# A nanobody against an AlpA family transcriptional regulator

The starting design is a nanobody (VHH) that lays CDR2 and CDR3 across a largely helical surface of an AlpA family transcriptional regulator from Gammaproteobacteria.

Target sequence: MNDPKHSGVLRPPQAAEYLGMTTRHLYNVAERDPTFPRKIVFSARCVGWRREALDAWLKEKERAA

Starting nanobody: DVQLVESGGGLVQAGGSLRLSCAASGFTFSDHFMYWGRQAPGKGREWVSYISASGSYTAYASSVKGRFTISRDNAKNTLYLQMNNLKPEDTALYYCAKMAWDDVSLIVSWGQGTQVTVSS

In silico complex, binder last:
């Protein structure tokens, strides 16, 4: 908590909120957009995304908009 | 129609402070994450700060970290940027943006901006 602007892995609900979408929408984007960051798998049911990767992806989406 | 109106810019000496506001209308403000950007003369747009819809998550460009604070008041449909310890390199047109998803595409609506000029 610790360094929220430079680290941390966001679990699906937090990643969805961070990107301004629902969890269902997040998974649809992750499946359909090849540029979406690769998820980190901690276990079969424990996945997330690095905040920095979501930031970079979001900035690129903003630039292209 | 989406409208974003920035205010609070001006001329300030280095080391000073300004608080920018962005009044939003034409959409459900609390449903959207918001963004401050800036553009200095002769330069491209620069990302400054981001805040999630609820305000639970914020992010800052490294150049403003520790000096700028983004916040929002969802009851007043207003986005803020508190800028402290201003430097001449902070001189720019500052604008807010509403971001919304259309499937996998990000749709961005921009305000006209408010000028911040920092003298040495």
């Amino acid at each position: 908590m610790n360094d929220p602007k430079h680290s941390g892995v966001l679990r699906p609900p937090q990643a969805a909120e961070y990107l301004g979408m629902t969890t269902r929408h997040l998974y649809n984007v992750a499946e359909r957009d090849p540029t979406f960051p690769r998820k980190i798998v901690f276990s079969a049911r424990c996945v997330g995304w690095r905040r920095e990767a979501l930031d970079a992806w979001l900035k690129e989406k903003e630039r292209a908009a | 129609d989406v409208q974003l109106v920035e205010s609070g810019g001006g001329l300030v000496q280095a080391g000073g402070s300004l608080r920018l506001s962005c009044a939003a209308s034409g959409f459900t403000f609390s449903d959207h994450f918001m963004y401050w950007g800036r553009q200095a003369p002769g330069k491209g747009r620069e990302w400054v700060s981001y805040i999630s819809a609820s305000g639970s998550y914020t992010a800052y460009a490294s150049s403003v970290k520790g000096r700028f604070t983004i916040s929002r008041d969802n009851a007043k449909n207003t986005l803020y940027l508190q800028m402290n310890n201003l430097k001449p390199e902070d001189t720019a047109l500052y604008y807010c943006a509403k971001m919304a998803w259309d499937d996998v595409s990000l749709i961005v609506s921009w305000g006209q901006g408010t000028q911040v000029t920092v003298s040495s």

Numbering is sequential along each chain, not by an antibody scheme. In CDR2, Tyr50, Ser54, Ser56 and Tyr57 gather around the target's Glu17 and Tyr18. In CDR3, Trp101 lies among target residues including Met21, Trp57 and Leu58, while Asp103, Val104 and Leu106 extend the contact toward the target's Arg32 and Lys61. Phe33 of CDR1 covers the target's Leu19 and Gly20.

All structures and binding effects here are computed, not measured, and may be mistaken. Each variant is compared with the template, the best design so far, from which it is made.

## 1. D103T

Predicted affinity falls with D103T. The binder's Asp103 forms a salt bridge with target Arg32 and hydrogen-bonds through its backbone to target His25. The threonine variant cannot be placed reliably, so its contacts are unknown, but losing the negative charge is a likely cause.

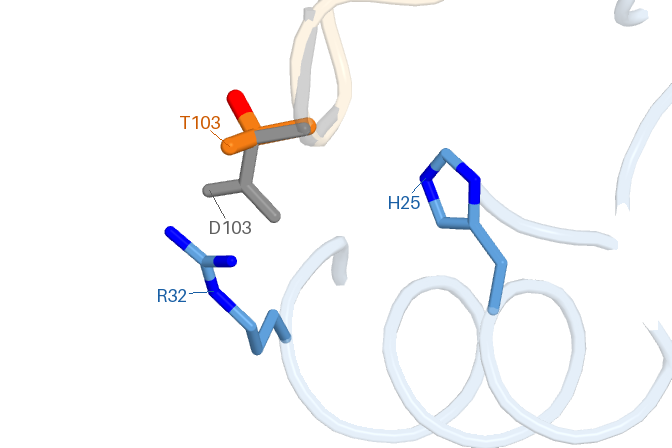
D103T beside target His25 and Arg32, with the old side chain in gray, the new one in orange and target residues in blue. In every panel, a dashed line is a polar contact in that particular model; some don't hold up in repeat predictions, and the text doesn't count them.

## 2. D102E

D102E leaves predicted affinity about level, and the template stays. Neither aspartate nor the longer glutamate keeps a lasting contact with the target from this CDR3 position, and the charge is the same.

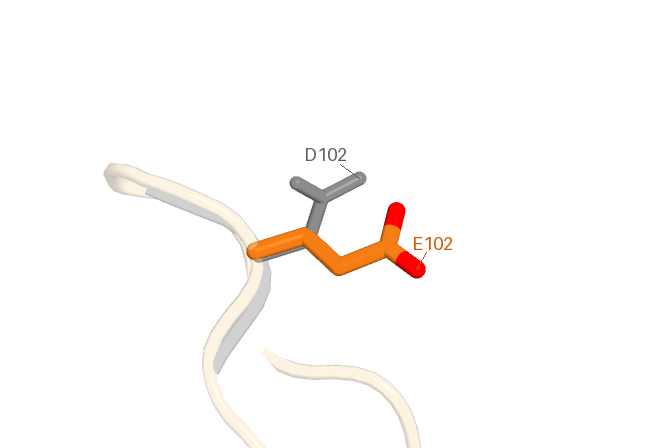
D102E, with no target residue near enough to draw.

## 3. V104K

With V104K, predicted affinity falls. Val104 in CDR3 rests against the target's Val29 and Asp33, and its backbone hydrogen-bonds to target Lys61. The variant has no dependable binding geometry. A long, charged lysine probably suits this spot less than a compact hydrophobic group, even with an aspartate nearby.

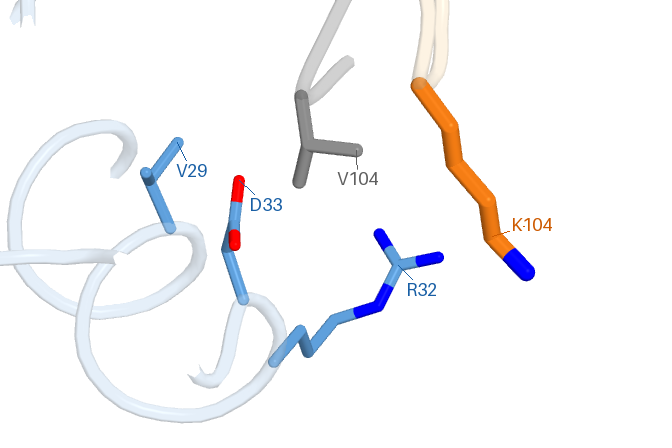
V104K overlaid on the template's pose, with target Val29, Arg32 and Asp33.

## 4. S52T

Predicted affinity rises with S52T, and this variant becomes the template. Ser52 in CDR2 only grazes target Glu17, whereas threonine sits against target Tyr18. The binder's Tyr50 also gains a hydrogen bond to that tyrosine. Threonine keeps the hydroxyl and adds a methyl group, which may fill a small gap beside the ring.

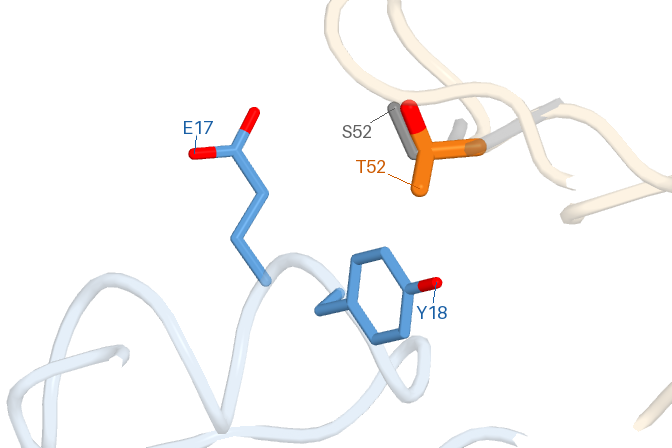
S52T next to the target's Glu17 and Tyr18.

## 5. A59R

A59R makes no appreciable difference to predicted affinity and is not kept. The binder's Ala59 just brushes target Tyr18, Arg51 and Asp55. Arginine reaches further, forming salt bridges with target Asp55 and Glu62 and lying against Lys59.

Elsewhere, binder Thr52 picks up target Glu17, but binder Trp47 loses target Lys59 and binder Val108 loses target Ala65. The gains and losses may simply cancel.

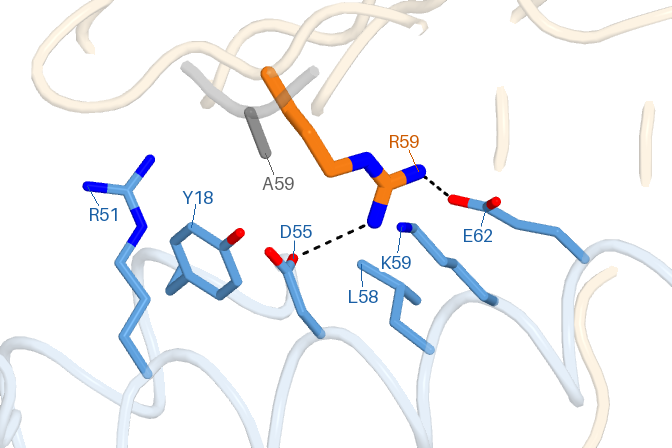
A59R among target Tyr18, Arg51, Asp55, Leu58, Lys59 and Glu62.

## 6. Y57K

Y57K brings a steep fall in predicted affinity. In the template, this CDR2 tyrosine lies against the target's Leu10, Glu17 and Tyr18. With lysine, no convincing complex emerges. A thin, flexible chain presumably cannot replace the broad face of the ring.

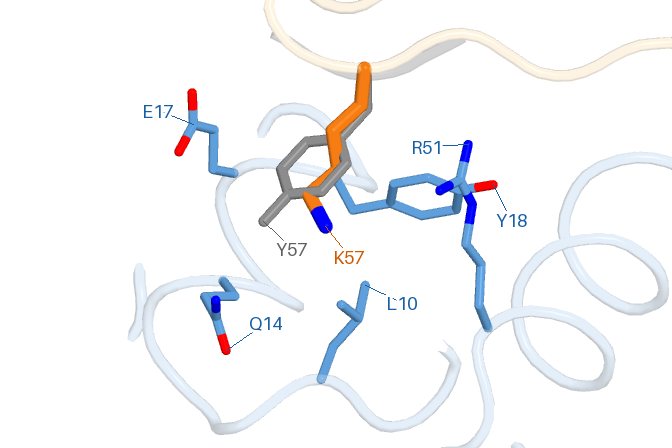
Y57K superimposed on the template's pose, with target Leu10, Gln14, Glu17, Tyr18 and Arg51.

## 7. S56Y

With S56Y, predicted affinity rises, and the change joins S52T in the template. The binder's Ser56 hydrogen-bonds to target Glu17; tyrosine gives that up and leans on target Lys5 instead. Aromatic rings sit well against the hydrocarbon part of lysine, and the added surface seems to outweigh the lost bond.

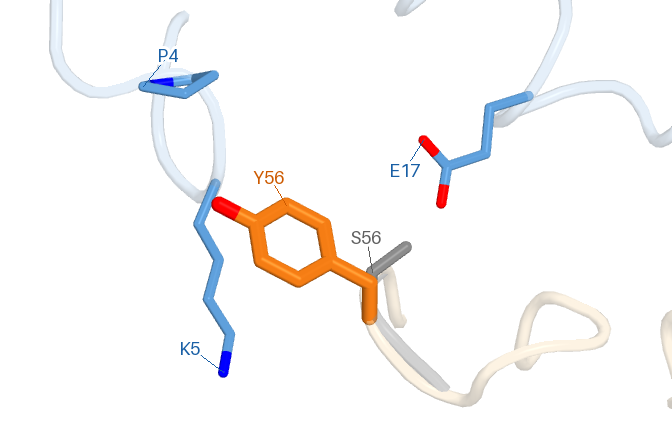
S56Y with the target's Pro4, Lys5 and Glu17.

## 8. Y57R

Predicted affinity falls sharply with Y57R. The binder's Tyr57 now hydrogen-bonds to the backbone of target Pro4 and touches Lys5, Leu10, Gln14, Glu17 and Tyr18. The arginine variant's placement is uncertain. Taken with Y57K, this suggests the site prefers an aromatic ring to a positive charge, despite the nearby glutamate.

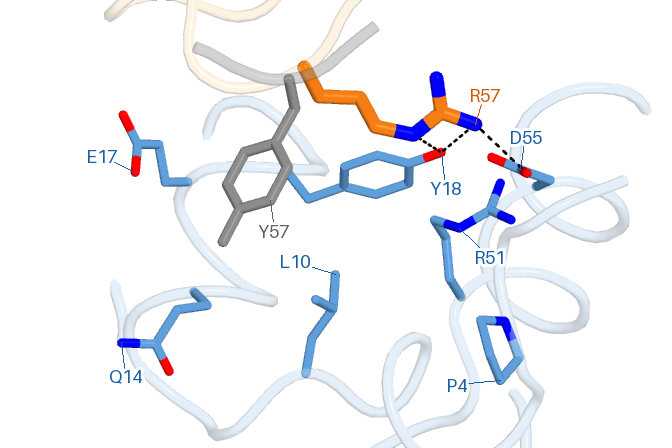
Y57R surrounded by target Pro4, Leu10, Gln14, Glu17, Tyr18, Arg51 and Asp55.

## 9. D103G

D103G produces a large fall in predicted affinity. The template's Asp103 still engages target His25 and Arg32, while the glycine variant yields no trustworthy arrangement. Glycine may loosen CDR3, but it shares with threonine the loss of the carboxylate, which points to the Arg32 salt bridge as important.

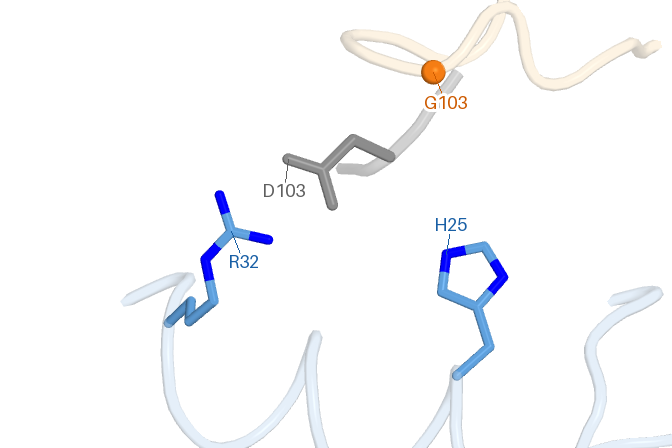
D103G laid onto the template's pose, beside target His25 and Arg32.

## 10. Y56T

With Y56T, predicted affinity falls, so the template keeps Tyr56. Threonine trades the ring's contact with target Lys5 for a hydrogen bond to target Glu17, like the one serine makes. Both small hydroxyl residues rank below tyrosine, supporting the idea that packing is worth more here than that bond.

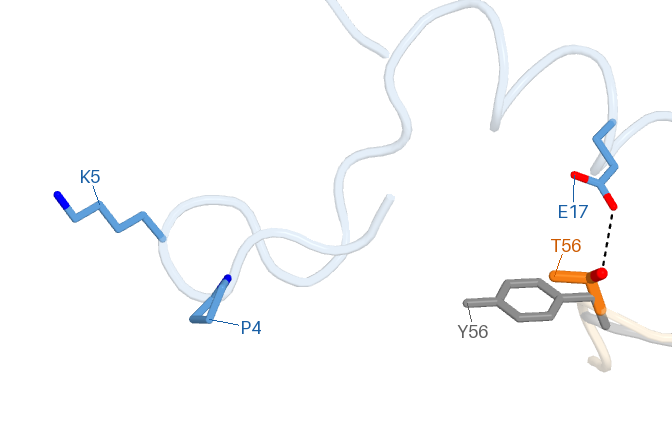
Y56T near target Pro4, Lys5 and Glu17.

## 11. L106Y

Predicted affinity falls a long way with L106Y. Leu106 in CDR3 nestles against Lys61 and Glu62 on a target helix. The tyrosine variant has no well-defined position on the target; perhaps its larger, rigid ring does not fit the space that leucine occupies.

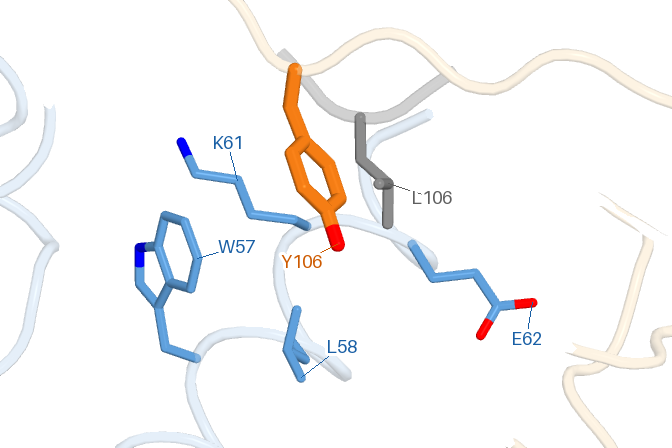
L106Y alongside target Trp57, Leu58, Lys61 and Glu62.

## 12. D102E

D102E, now on the S52T/S56Y template, again leaves predicted affinity essentially unchanged and is not carried forward. As before, neither acidic side chain engages the target consistently, so the CDR2 changes seem not to have altered this position's role.

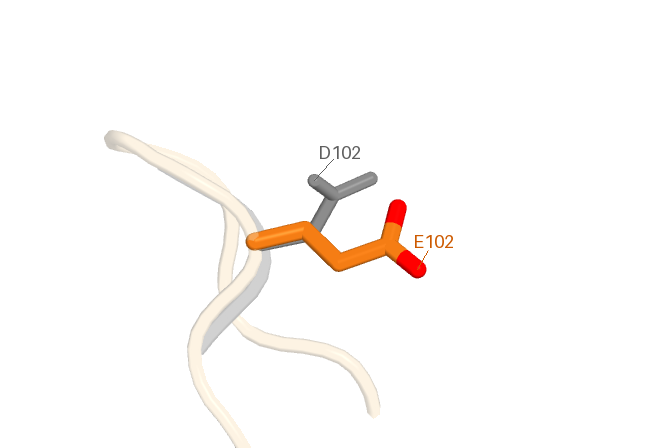
D102E, with no target residue within drawing range.

## 13. V108Y

For V108Y, the fall in predicted affinity is large. Val108 in CDR3 makes only glancing contact with Ala65, the last residue of the target sequence, and the variant cannot be positioned with confidence. So light a contact does not explain the result. The extra bulk might disturb the loop itself.

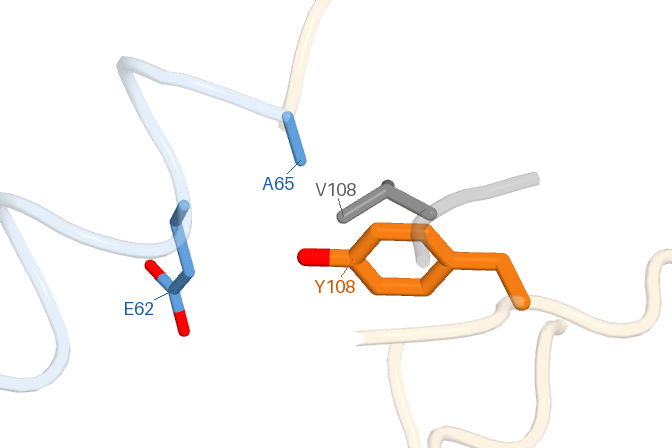
V108Y with the target's Glu62 and Ala65.

## 14. F33N

F33N brings a rise in predicted affinity and enters the template. Phe33 in CDR1 lies over the target's Leu19, Gly20 and Leu58. Asparagine instead hydrogen-bonds to the backbone of target Tyr18, and the binder's Met99 loses its contact with target Glu62. Although packing is lost, a small amide may suit this spot better because it satisfies a backbone group to which phenylalanine offers no polar partner.

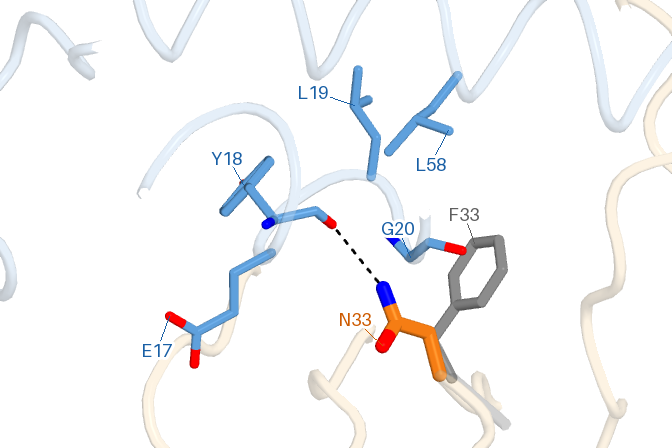
F33N beside target Glu17, Tyr18, Leu19, Gly20 and Leu58.

## 15. Y50S

Predicted affinity falls with Y50S. Tyr50 in CDR2 hydrogen-bonds to the backbone of target Tyr18 and presses against both that residue and target Leu58. Serine keeps no stable contact. It still has a hydroxyl, but is probably too short to deliver it, and has no ring for packing.

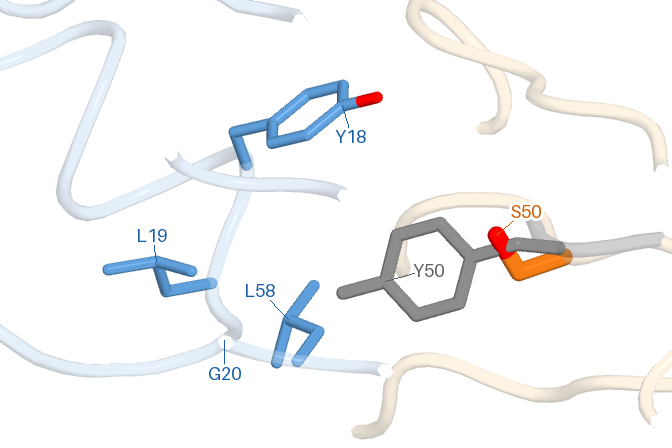
Y50S with target Tyr18, Leu19, Gly20 and Leu58.

## 16. W101M

With W101M, predicted affinity falls heavily. The binder's Trp101 sits among target Met21, His25, Trp57, Leu58 and Lys61 and hydrogen-bonds to the backbone of target Leu19. The methionine variant gives no reliable model of the complex. Hydrophobicity alone appears insufficient, since methionine lacks both the indole's flat surface and its NH donor.

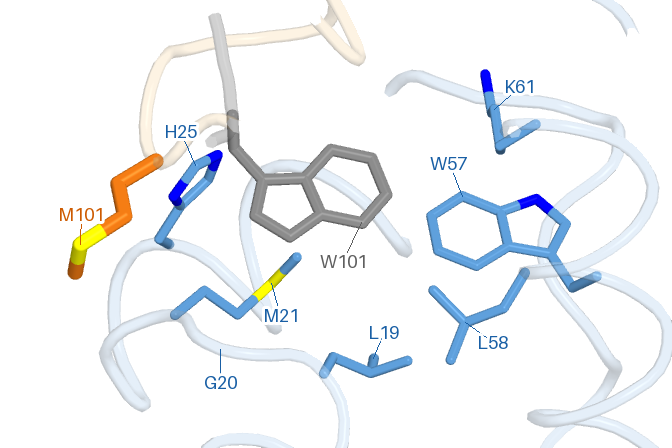
W101M overlaid on the template's pose, amid target Leu19, Gly20, Met21, His25, Trp57, Leu58 and Lys61.

## The final design

The best design overall is F33N/S52T/S56Y. Its predicted affinity is far above that of the start, and its interface is modelled with moderate confidence.

Final nanobody: DVQLVESGGGLVQAGGSLRLSCAASGFTFSDHNMYWGRQAPGKGREWVSYITASGYYTAYASSVKGRFTISRDNAKNTLYLQMNNLKPEDTALYYCAKMAWDDVSLIVSWGQGTQVTVSS

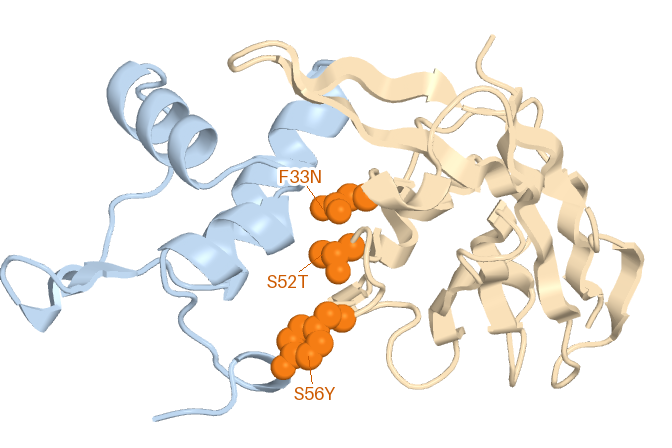
The whole final complex, with the target in pale blue, the binder in pale orange and the side chains that differ from the start as orange spheres.

## What this target wants from a binder

The predictions favor aromatic anchors in both CDR3 and CDR2: Trp101 in the hydrophobic patch around the target's Met21, Trp57 and Leu58, and Tyr57, supported by Tyr50, against the helix bearing target Tyr18. The rest of CDR3 does best with an acidic residue at 103 facing target Arg32 and with modest aliphatic side chains at 104, 106 and 108.

Around those anchors, they favor a small amide at binder position 33 to bond with the target backbone, threonine at 52 against target Tyr18, and a ring at 56 to reach target Lys5. Lengthening the acid at binder position 102 or adding salt bridges from 59 brings no predicted benefit.

On the binder, the predictions argue against replacing the aromatic anchors, removing the charge at 103, putting long basic side chains at 57 or 104, and putting a bulky tyrosine at 106 or 108.